Scientist: An arginine stands on a helix of the target, beside an exposed strand and among several lysines. The target is tRNA-specific adenosine deaminase from Deferribacterales, and the binder is a 79-residue minibinder.

Target: MDDIDLLFMKKTIQVAKRALKYDDVPIGAIVVMDGKIIASGYNRKKTTKNPLDHAEIIAMKKAARKIGDWRLNNCVLYSTLEPCIMCAGAILHYRIKRVVFGTLEPKFGGVVSNDRIFDIKTLNHRVEYEFGFFEEEIKGMMRDFFKKVRGKMC

Starting design: NSSLSEKAIKKLERKLEEMLKLMEKPDPDVEKVDEIYFDMFDIADDALEESGENAKAIYRIMERAMDAYARFMERVLQQ

Colleague: That is the target's Arg18, which the binder's second helix meets with acidic side chains. Every structure and binding effect we discuss is computed, not measured. Changed residues are always the binder's, and the residues they touch are the target's. Each variant is built on, and compared with, the best design so far, the incumbent.

Scientist: Glu31 grazes Gln14, while Asp42 forms a salt bridge with Arg18 and a hydrogen bond with the target's Tyr42. Would you expect E31N with D42N to destabilise the complex?

Colleague: Yes, it is predicted to be greatly destabilised, with no reliable pose. Asparagine keeps aspartate's shape without its charge, so losing the Arg18 pairing is a plausible cause, though E31N may contribute.

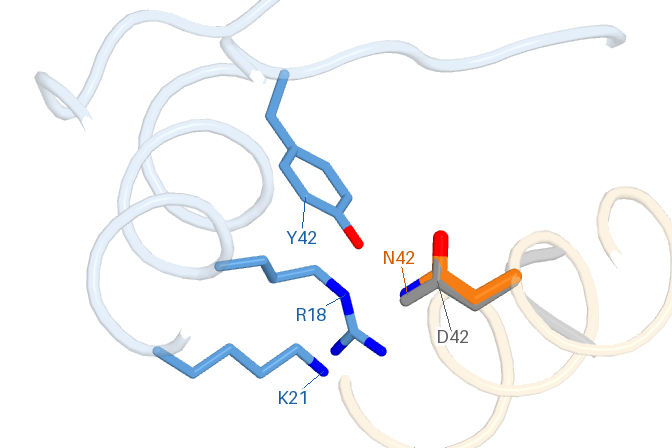
D42N laid on the incumbent's pose near Arg18 and Tyr42, with the old side chain gray, the new orange and target residues blue. Dashes in these pictures mark polar contacts in a single prediction; the discussion ignores those that don't recur across predictions.

Scientist: Asp34 lies against Gln14 and pairs with Lys11. Does D34W with D42Y improve recognition of the target?

Colleague: No, predicted recognition worsens sharply, and the binder has no dependable placement. Bulky rings replace acids facing Lys11 and Arg18, so both lost charge and crowding could matter.

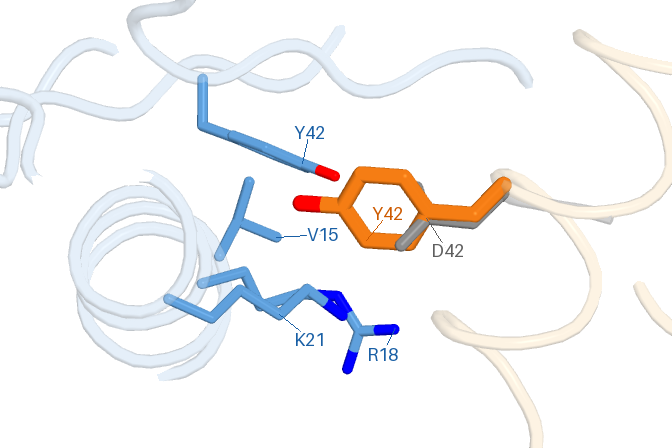
D42Y laid on the incumbent's pose near Val15, Arg18 and Tyr42.

Scientist: Phe41 rests on the strand residues Ile37, Ile38 and Ala39. Rate E31A with F41K for affinity.

Colleague: Strongly negative, most likely. Ala31 still grazes Gln14. Lys41 touches Ile37 and hydrogen-bonds to its backbone, but leaves Ile38 and Ala39, and the binder's Tyr37 and Tyr59 lose packing. A charge probably suits this nonpolar patch poorly.

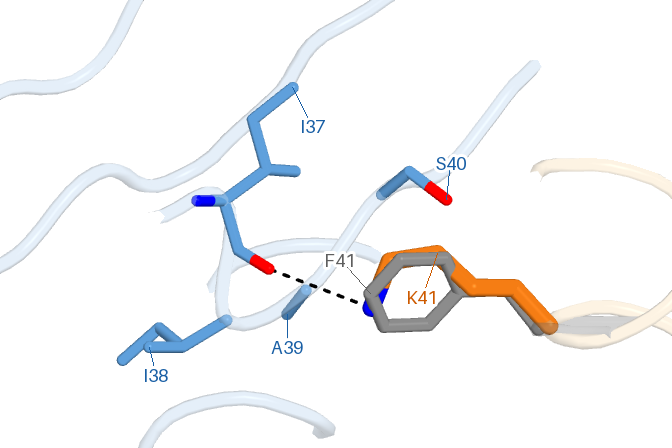
F41K beside Ile37, Ile38 and Ala39.

Scientist: Glu35 and Asp39 both form salt bridges with Arg18. Does E35R with D39E weaken or strengthen the association?

Colleague: It weakens it, by prediction. Both new residues only brush Arg18. Arginine may repel it, and the longer glutamate may place its charge badly. The starting design stays the incumbent.

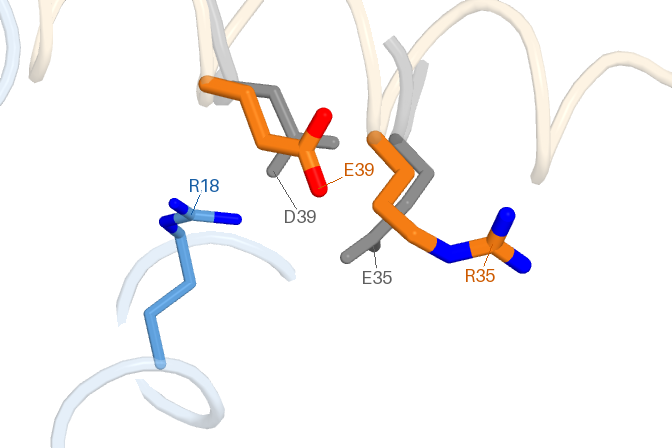
E35R and D39E beside Arg18.

Scientist: On the third helix, Met66 contacts Ile38 and Lys66, while Ala70 hardly reaches Gly35 and Lys36. Would you expect M66I with A70K to destabilise the complex?

Colleague: No, it is likely stabilised, and both changes carry forward. Ile66 sits against Lys36 and Lys66, Lys70 covers Gly35 and Lys36, and the binder's Met73 gains Ile37, although Phe41 loses it. Lysine's long chain may fill space that alanine leaves open, but the credit cannot be divided.

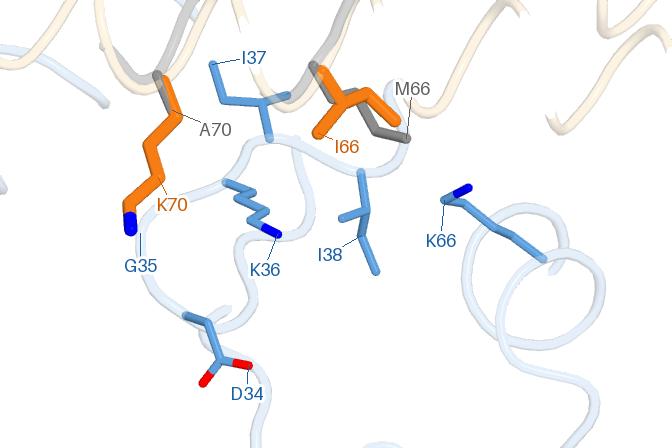
M66I and A70K near Gly35, Lys36, Ile38 and Lys66.

Scientist: Phe38 nestles among Lys11, Val15, Arg18, Ile37 and Ser40. Asp34 pairs with Lys11 and now hydrogen-bonds to Gln14. Does D34Y with F38Y improve recognition?

Colleague: No, computed recognition is far worse, and the pose is uncertain. One change removes a salt bridge, and the other adds a hydroxyl in a seemingly snug pocket. Either could be responsible.

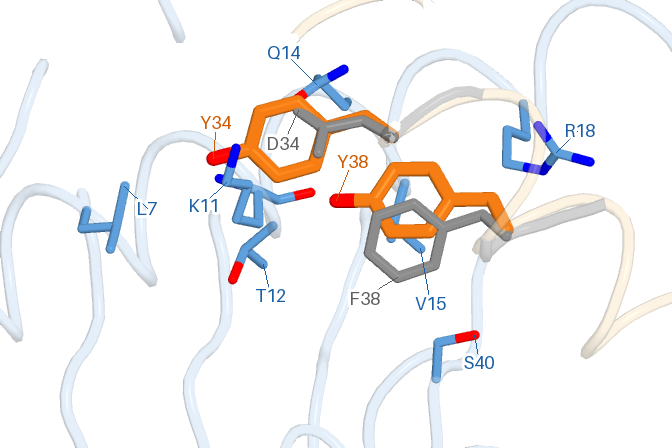
D34Y and F38Y laid on the incumbent's pose near Lys11, Gln14, Val15 and Arg18.

Scientist: Phe41 now rests on Ile38 and Ala39. Rate F41Q together with F38Y, in that same pocket, for affinity.

Colleague: Very negative, most likely, with no trustworthy pose. Both changes bring polar groups onto largely nonpolar surface, where they may shed water without finding hydrogen-bond partners.

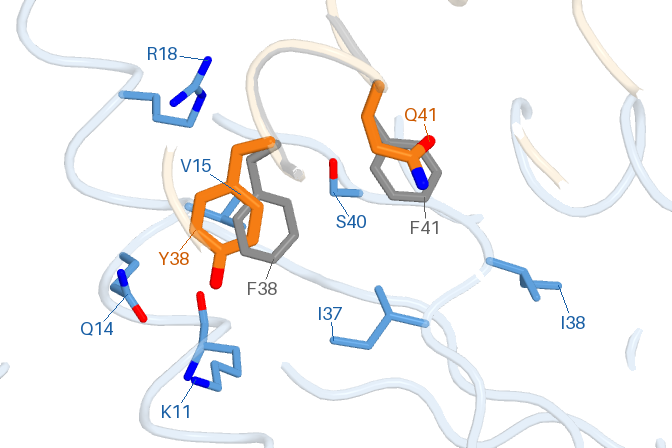
F38Y and F41Q laid on the incumbent's pose near Val15, Ile37, Ile38 and Ser40.

Scientist: Tyr69 only skims Lys11 and Ile37. Does Y69R, with F41L over Ile38 and Ala39, weaken or strengthen the association?

Colleague: It is predicted to weaken it greatly, leaving no settled pose. Leucine stays nonpolar, whereas arginine brings positive charge near Lys11 and removes a ring that may support the binder's fold. I suspect Y69R, though this pair cannot establish that.

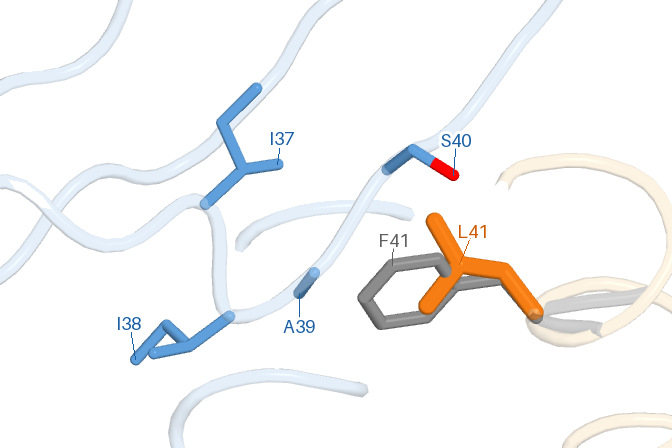
F41L laid on the incumbent's pose near Ile37, Ile38 and Ala39.

Scientist: Tyr59 leans on the target's Lys66. Would you expect Y59Q, with F38Y in the pocket by Val15, to destabilise the complex?

Colleague: Yes, severely in the prediction, and again the placement is unreliable. F38Y has now fared badly with three different partners, which suggests the pocket does not accommodate its hydroxyl.

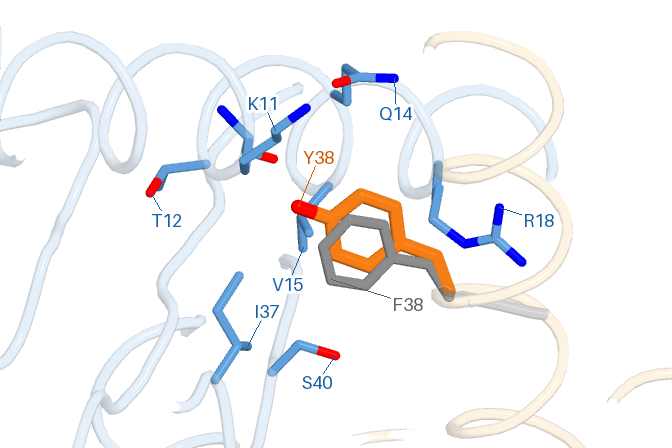
F38Y laid on the incumbent's pose near Lys11, Val15, Arg18 and Ile37.

Scientist: The binder's Tyr37 lies against the target's Ile37 and hydrogen-bonds to its backbone. Does Y37R, with Y59F beside Lys66, improve recognition?

Colleague: No, modelled recognition falls steeply, without a credible pose. Y59F removes only a hydroxyl, so the likelier cause is Y37R, which swaps a ring fitted to the strand for a flexible cation near Lys11.

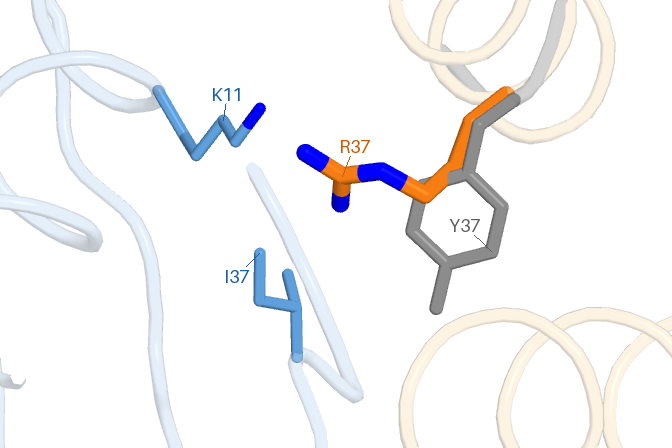
Y37R laid on the incumbent's pose near Lys11 and Ile37.

Scientist: Rate Y37W at that same strand contact, with E31A at the fringe by Gln14, for affinity.

Colleague: Heavily negative, most likely. Ala31 has no lasting contact, and Trp37 touches Ile37 without the hydrogen bond. The binder's Phe38 and Met73 lose Ile37, although Phe41 regains it and Tyr69 bonds to Lys11. The larger ring may disturb its neighbours.

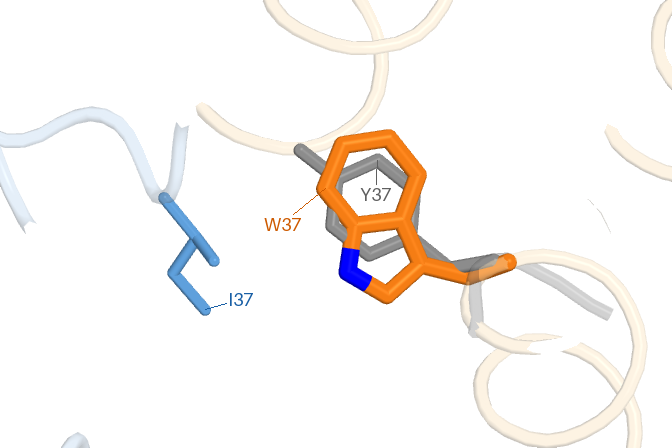
Y37W beside the target's Ile37.

Scientist: Glu35 by now only brushes Arg18, and Phe41 still covers Ile38 and Ala39. Does E35N with F41L weaken or strengthen the association?

Colleague: It strengthens it in the prediction, giving a new incumbent. Asn35 stays marginal, and Leu41 keeps only Ala39. The binder's Met73 gains Lys11, Asp45 switches from Lys62 to Lys66, and Asp42 loses its packing on Tyr42. These contacts don't clearly explain the gain. Leucine is tolerated here, though, which adds to the suspicion of Y69R.

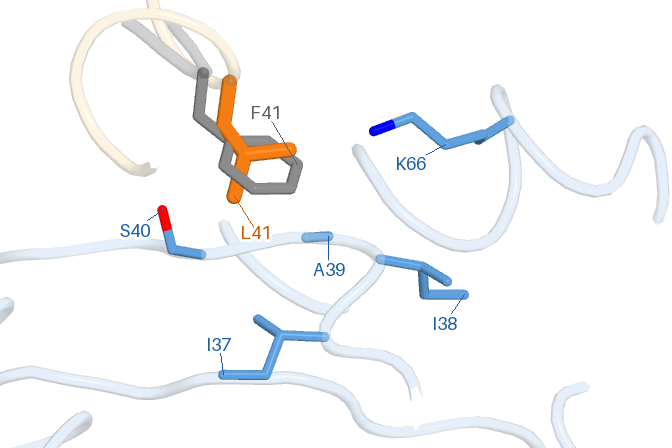
F41L near Ile37, Ile38 and Ala39.

Scientist: Leu77 touches the target's Asp3, and Phe38 still fills its pocket. Would you expect F38E with L77I to destabilise the complex?

Colleague: Yes, it is likely much less stable, and no convincing pose emerges. Despite Lys11 and Arg18 nearby, burying a carboxylate against Val15 and Ile37 is probably costly. The milder L77I cannot be judged separately.

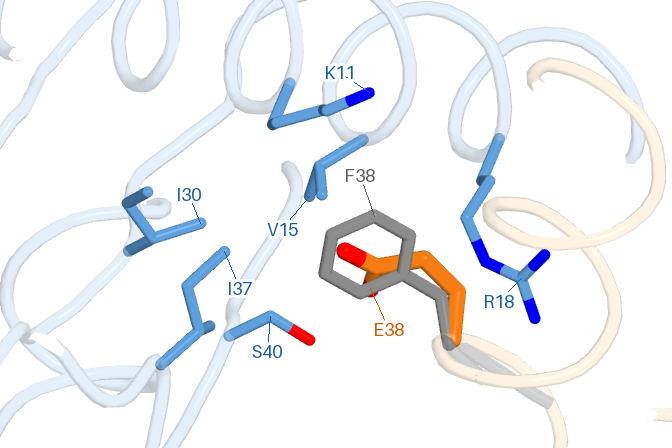
F38E laid on the incumbent's pose near Lys11, Val15, Arg18 and Ile37.

Scientist: Tyr59 leans on Lys66, and Ile66 on Lys36. Does Y59Q with I66Y improve recognition?

Colleague: No, predicted recognition is about the same, so the incumbent stays. Gln59 loses contact, while Tyr66 reaches Lys36 and Ile38. Asp45 pairs with Lys62 again, and Asp42 loses its hydrogen bond to Tyr42. Either the effects cancel or both positions are permissive, which points further to F38Y in the earlier pairing with Y59Q.

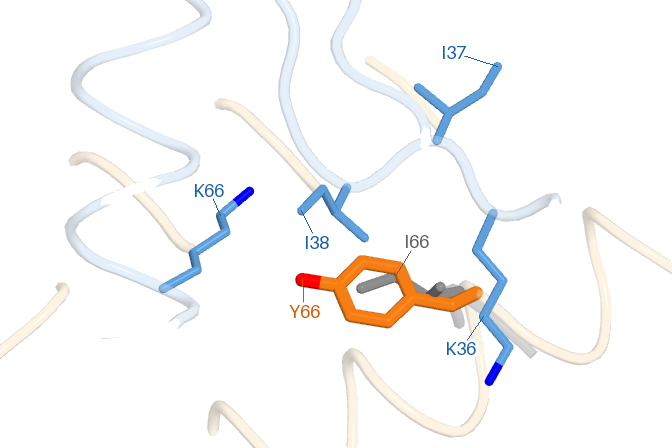
I66Y near Lys36, Ile38 and Lys66.

Scientist: Lys70 covers Gly35 and Lys36. Rate K70S, with F38M in the pocket, for affinity.

Colleague: Negative, most likely. Met38 keeps Val15 and Arg18 but loses Lys11, Ile37 and Ser40, while Ser70 keeps only Lys36. Methionine seems to suit the pocket's chemistry without filling it as the ring does, though the shorter serine may share the cost.

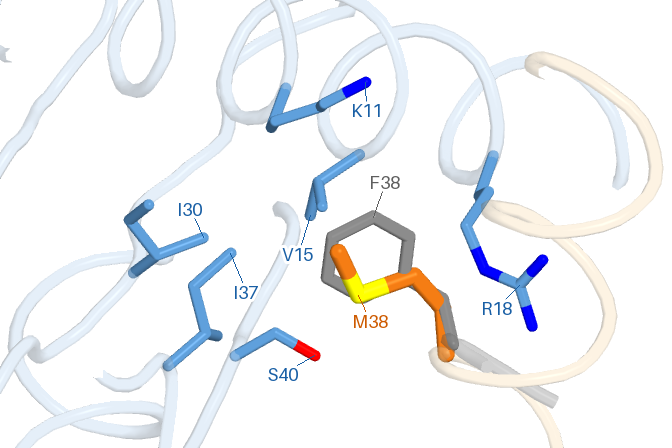
F38M among Lys11, Val15, Arg18, Ile37 and Ser40.

Scientist: Glu31 still grazes Gln14, and Tyr37 still bonds to the strand. Does E31N with Y37W weaken or strengthen the association?

Colleague: It is computed to weaken it greatly. Yet Asn31 lies against Gln14 and bonds to it through its own backbone, and Trp37 bonds to the backbone of Ile37. Both tryptophan variants lose Met73's contact with Ile37, so fit may matter beyond the hydrogen bond. Both also remove Glu31, which clouds the comparison.

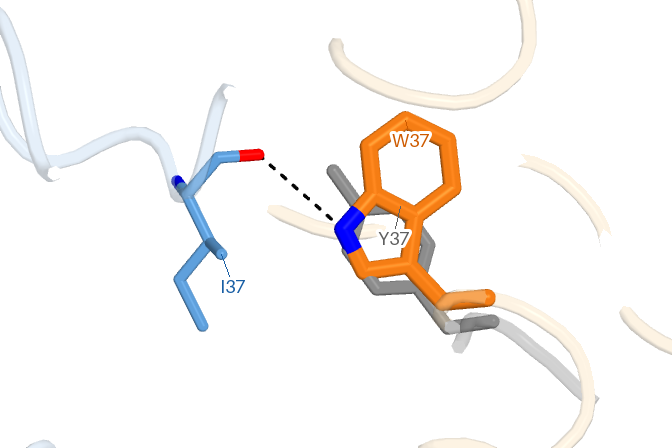
Y37W next to the target's Ile37.

Scientist: Would you expect Y37E at that strand contact, with Y59H beside Lys66, to destabilise the complex?

Colleague: Yes, the predicted loss is large, and the pose is unresolved. Glutamate can neither donate a hydrogen bond nor cover Ile37 as a ring does. Since position 59 has tolerated glutamine, Y37E is the likelier cause.

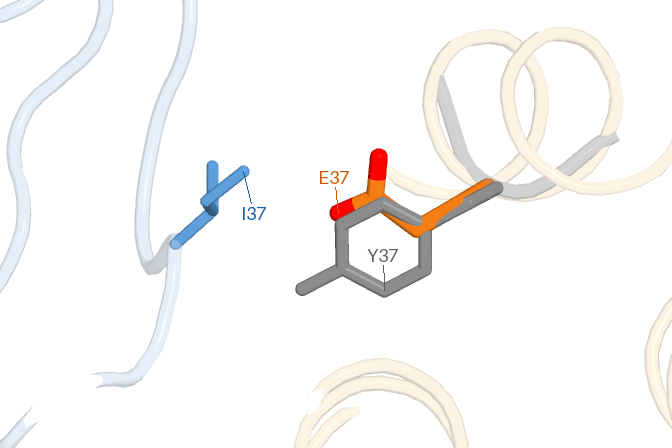
Y37E laid on the incumbent's pose beside the target's Ile37.

Scientist: Glu63 and Val76, on the third helix, make no lasting contact with the target. Does E63D with V76E improve recognition?

Colleague: Yes, predicted recognition improves, and both changes are kept. Asp63 pairs with Lys66, while Glu76 rests on Leu7 and pairs with Lys11. Asp45 gives up Lys66 for Lys62, and the binder's Leu48 and Glu49 reach Arg65, the latter through a salt bridge. Acids at the rim probably complement this basic surface, though neither change is isolated.

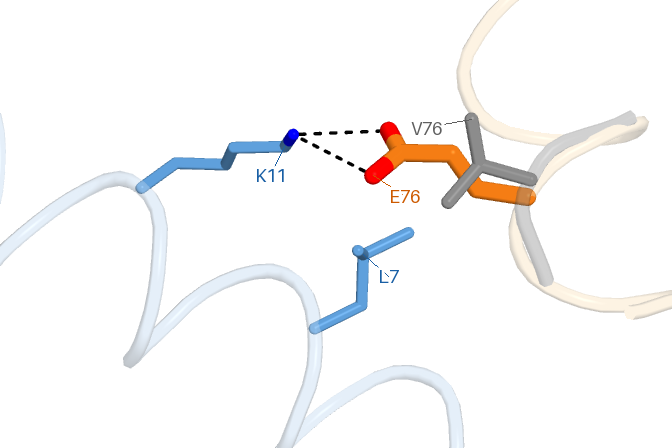
V76E beside Leu7 and Lys11.

Scientist: Which design is best overall?

Colleague: That variant, carrying E35N, F41L, E63D, M66I, A70K and V76E. It is predicted to bind far better than the start, with a confidently modelled interface.

Final design: NSSLSEKAIKKLERKLEEMLKLMEKPDPDVEKVDNIYFDMLDIADDALEESGENAKAIYRIMDRAIDAYKRFMERELQQ

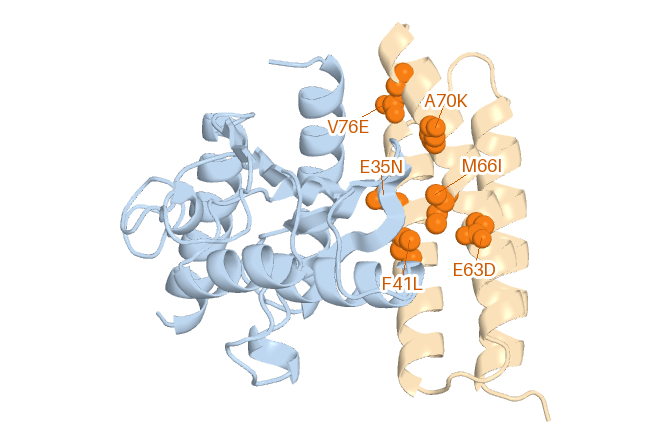
The final complex, with the target pale blue, the binder pale orange and side chains that differ from the start as orange spheres.

Scientist: What does this target want from a binder?

Colleague: The predictions favor a nonpolar centre ringed by acids, though paired changes make each assignment an inference. At the centre, they favor the binder's Phe38 in the pocket by Val15, Tyr37 on the strand at Ile37, and a nonpolar residue such as Leu41 over Ala39. On the third helix, Ile66 and Lys70 cover the target's Lys36, and Met73 lies on Leu7, Phe8 and Ile37.

Around that, they favor the binder's Asp34 and Glu76 facing Lys11, Asp39 and Asp42 facing Arg18, Asp45 facing Lys62, Glu49 facing Arg65, Asp63 facing Lys66, and Asp67 facing Lys36. Binder positions 59 and 66 appear more forgiving. The predictions disfavor replacing Tyr37 or Phe38, even with similar rings, putting polar side chains at 41, removing the acids at 34 and 42, and adding arginine beside the target's Lys11 or Arg18.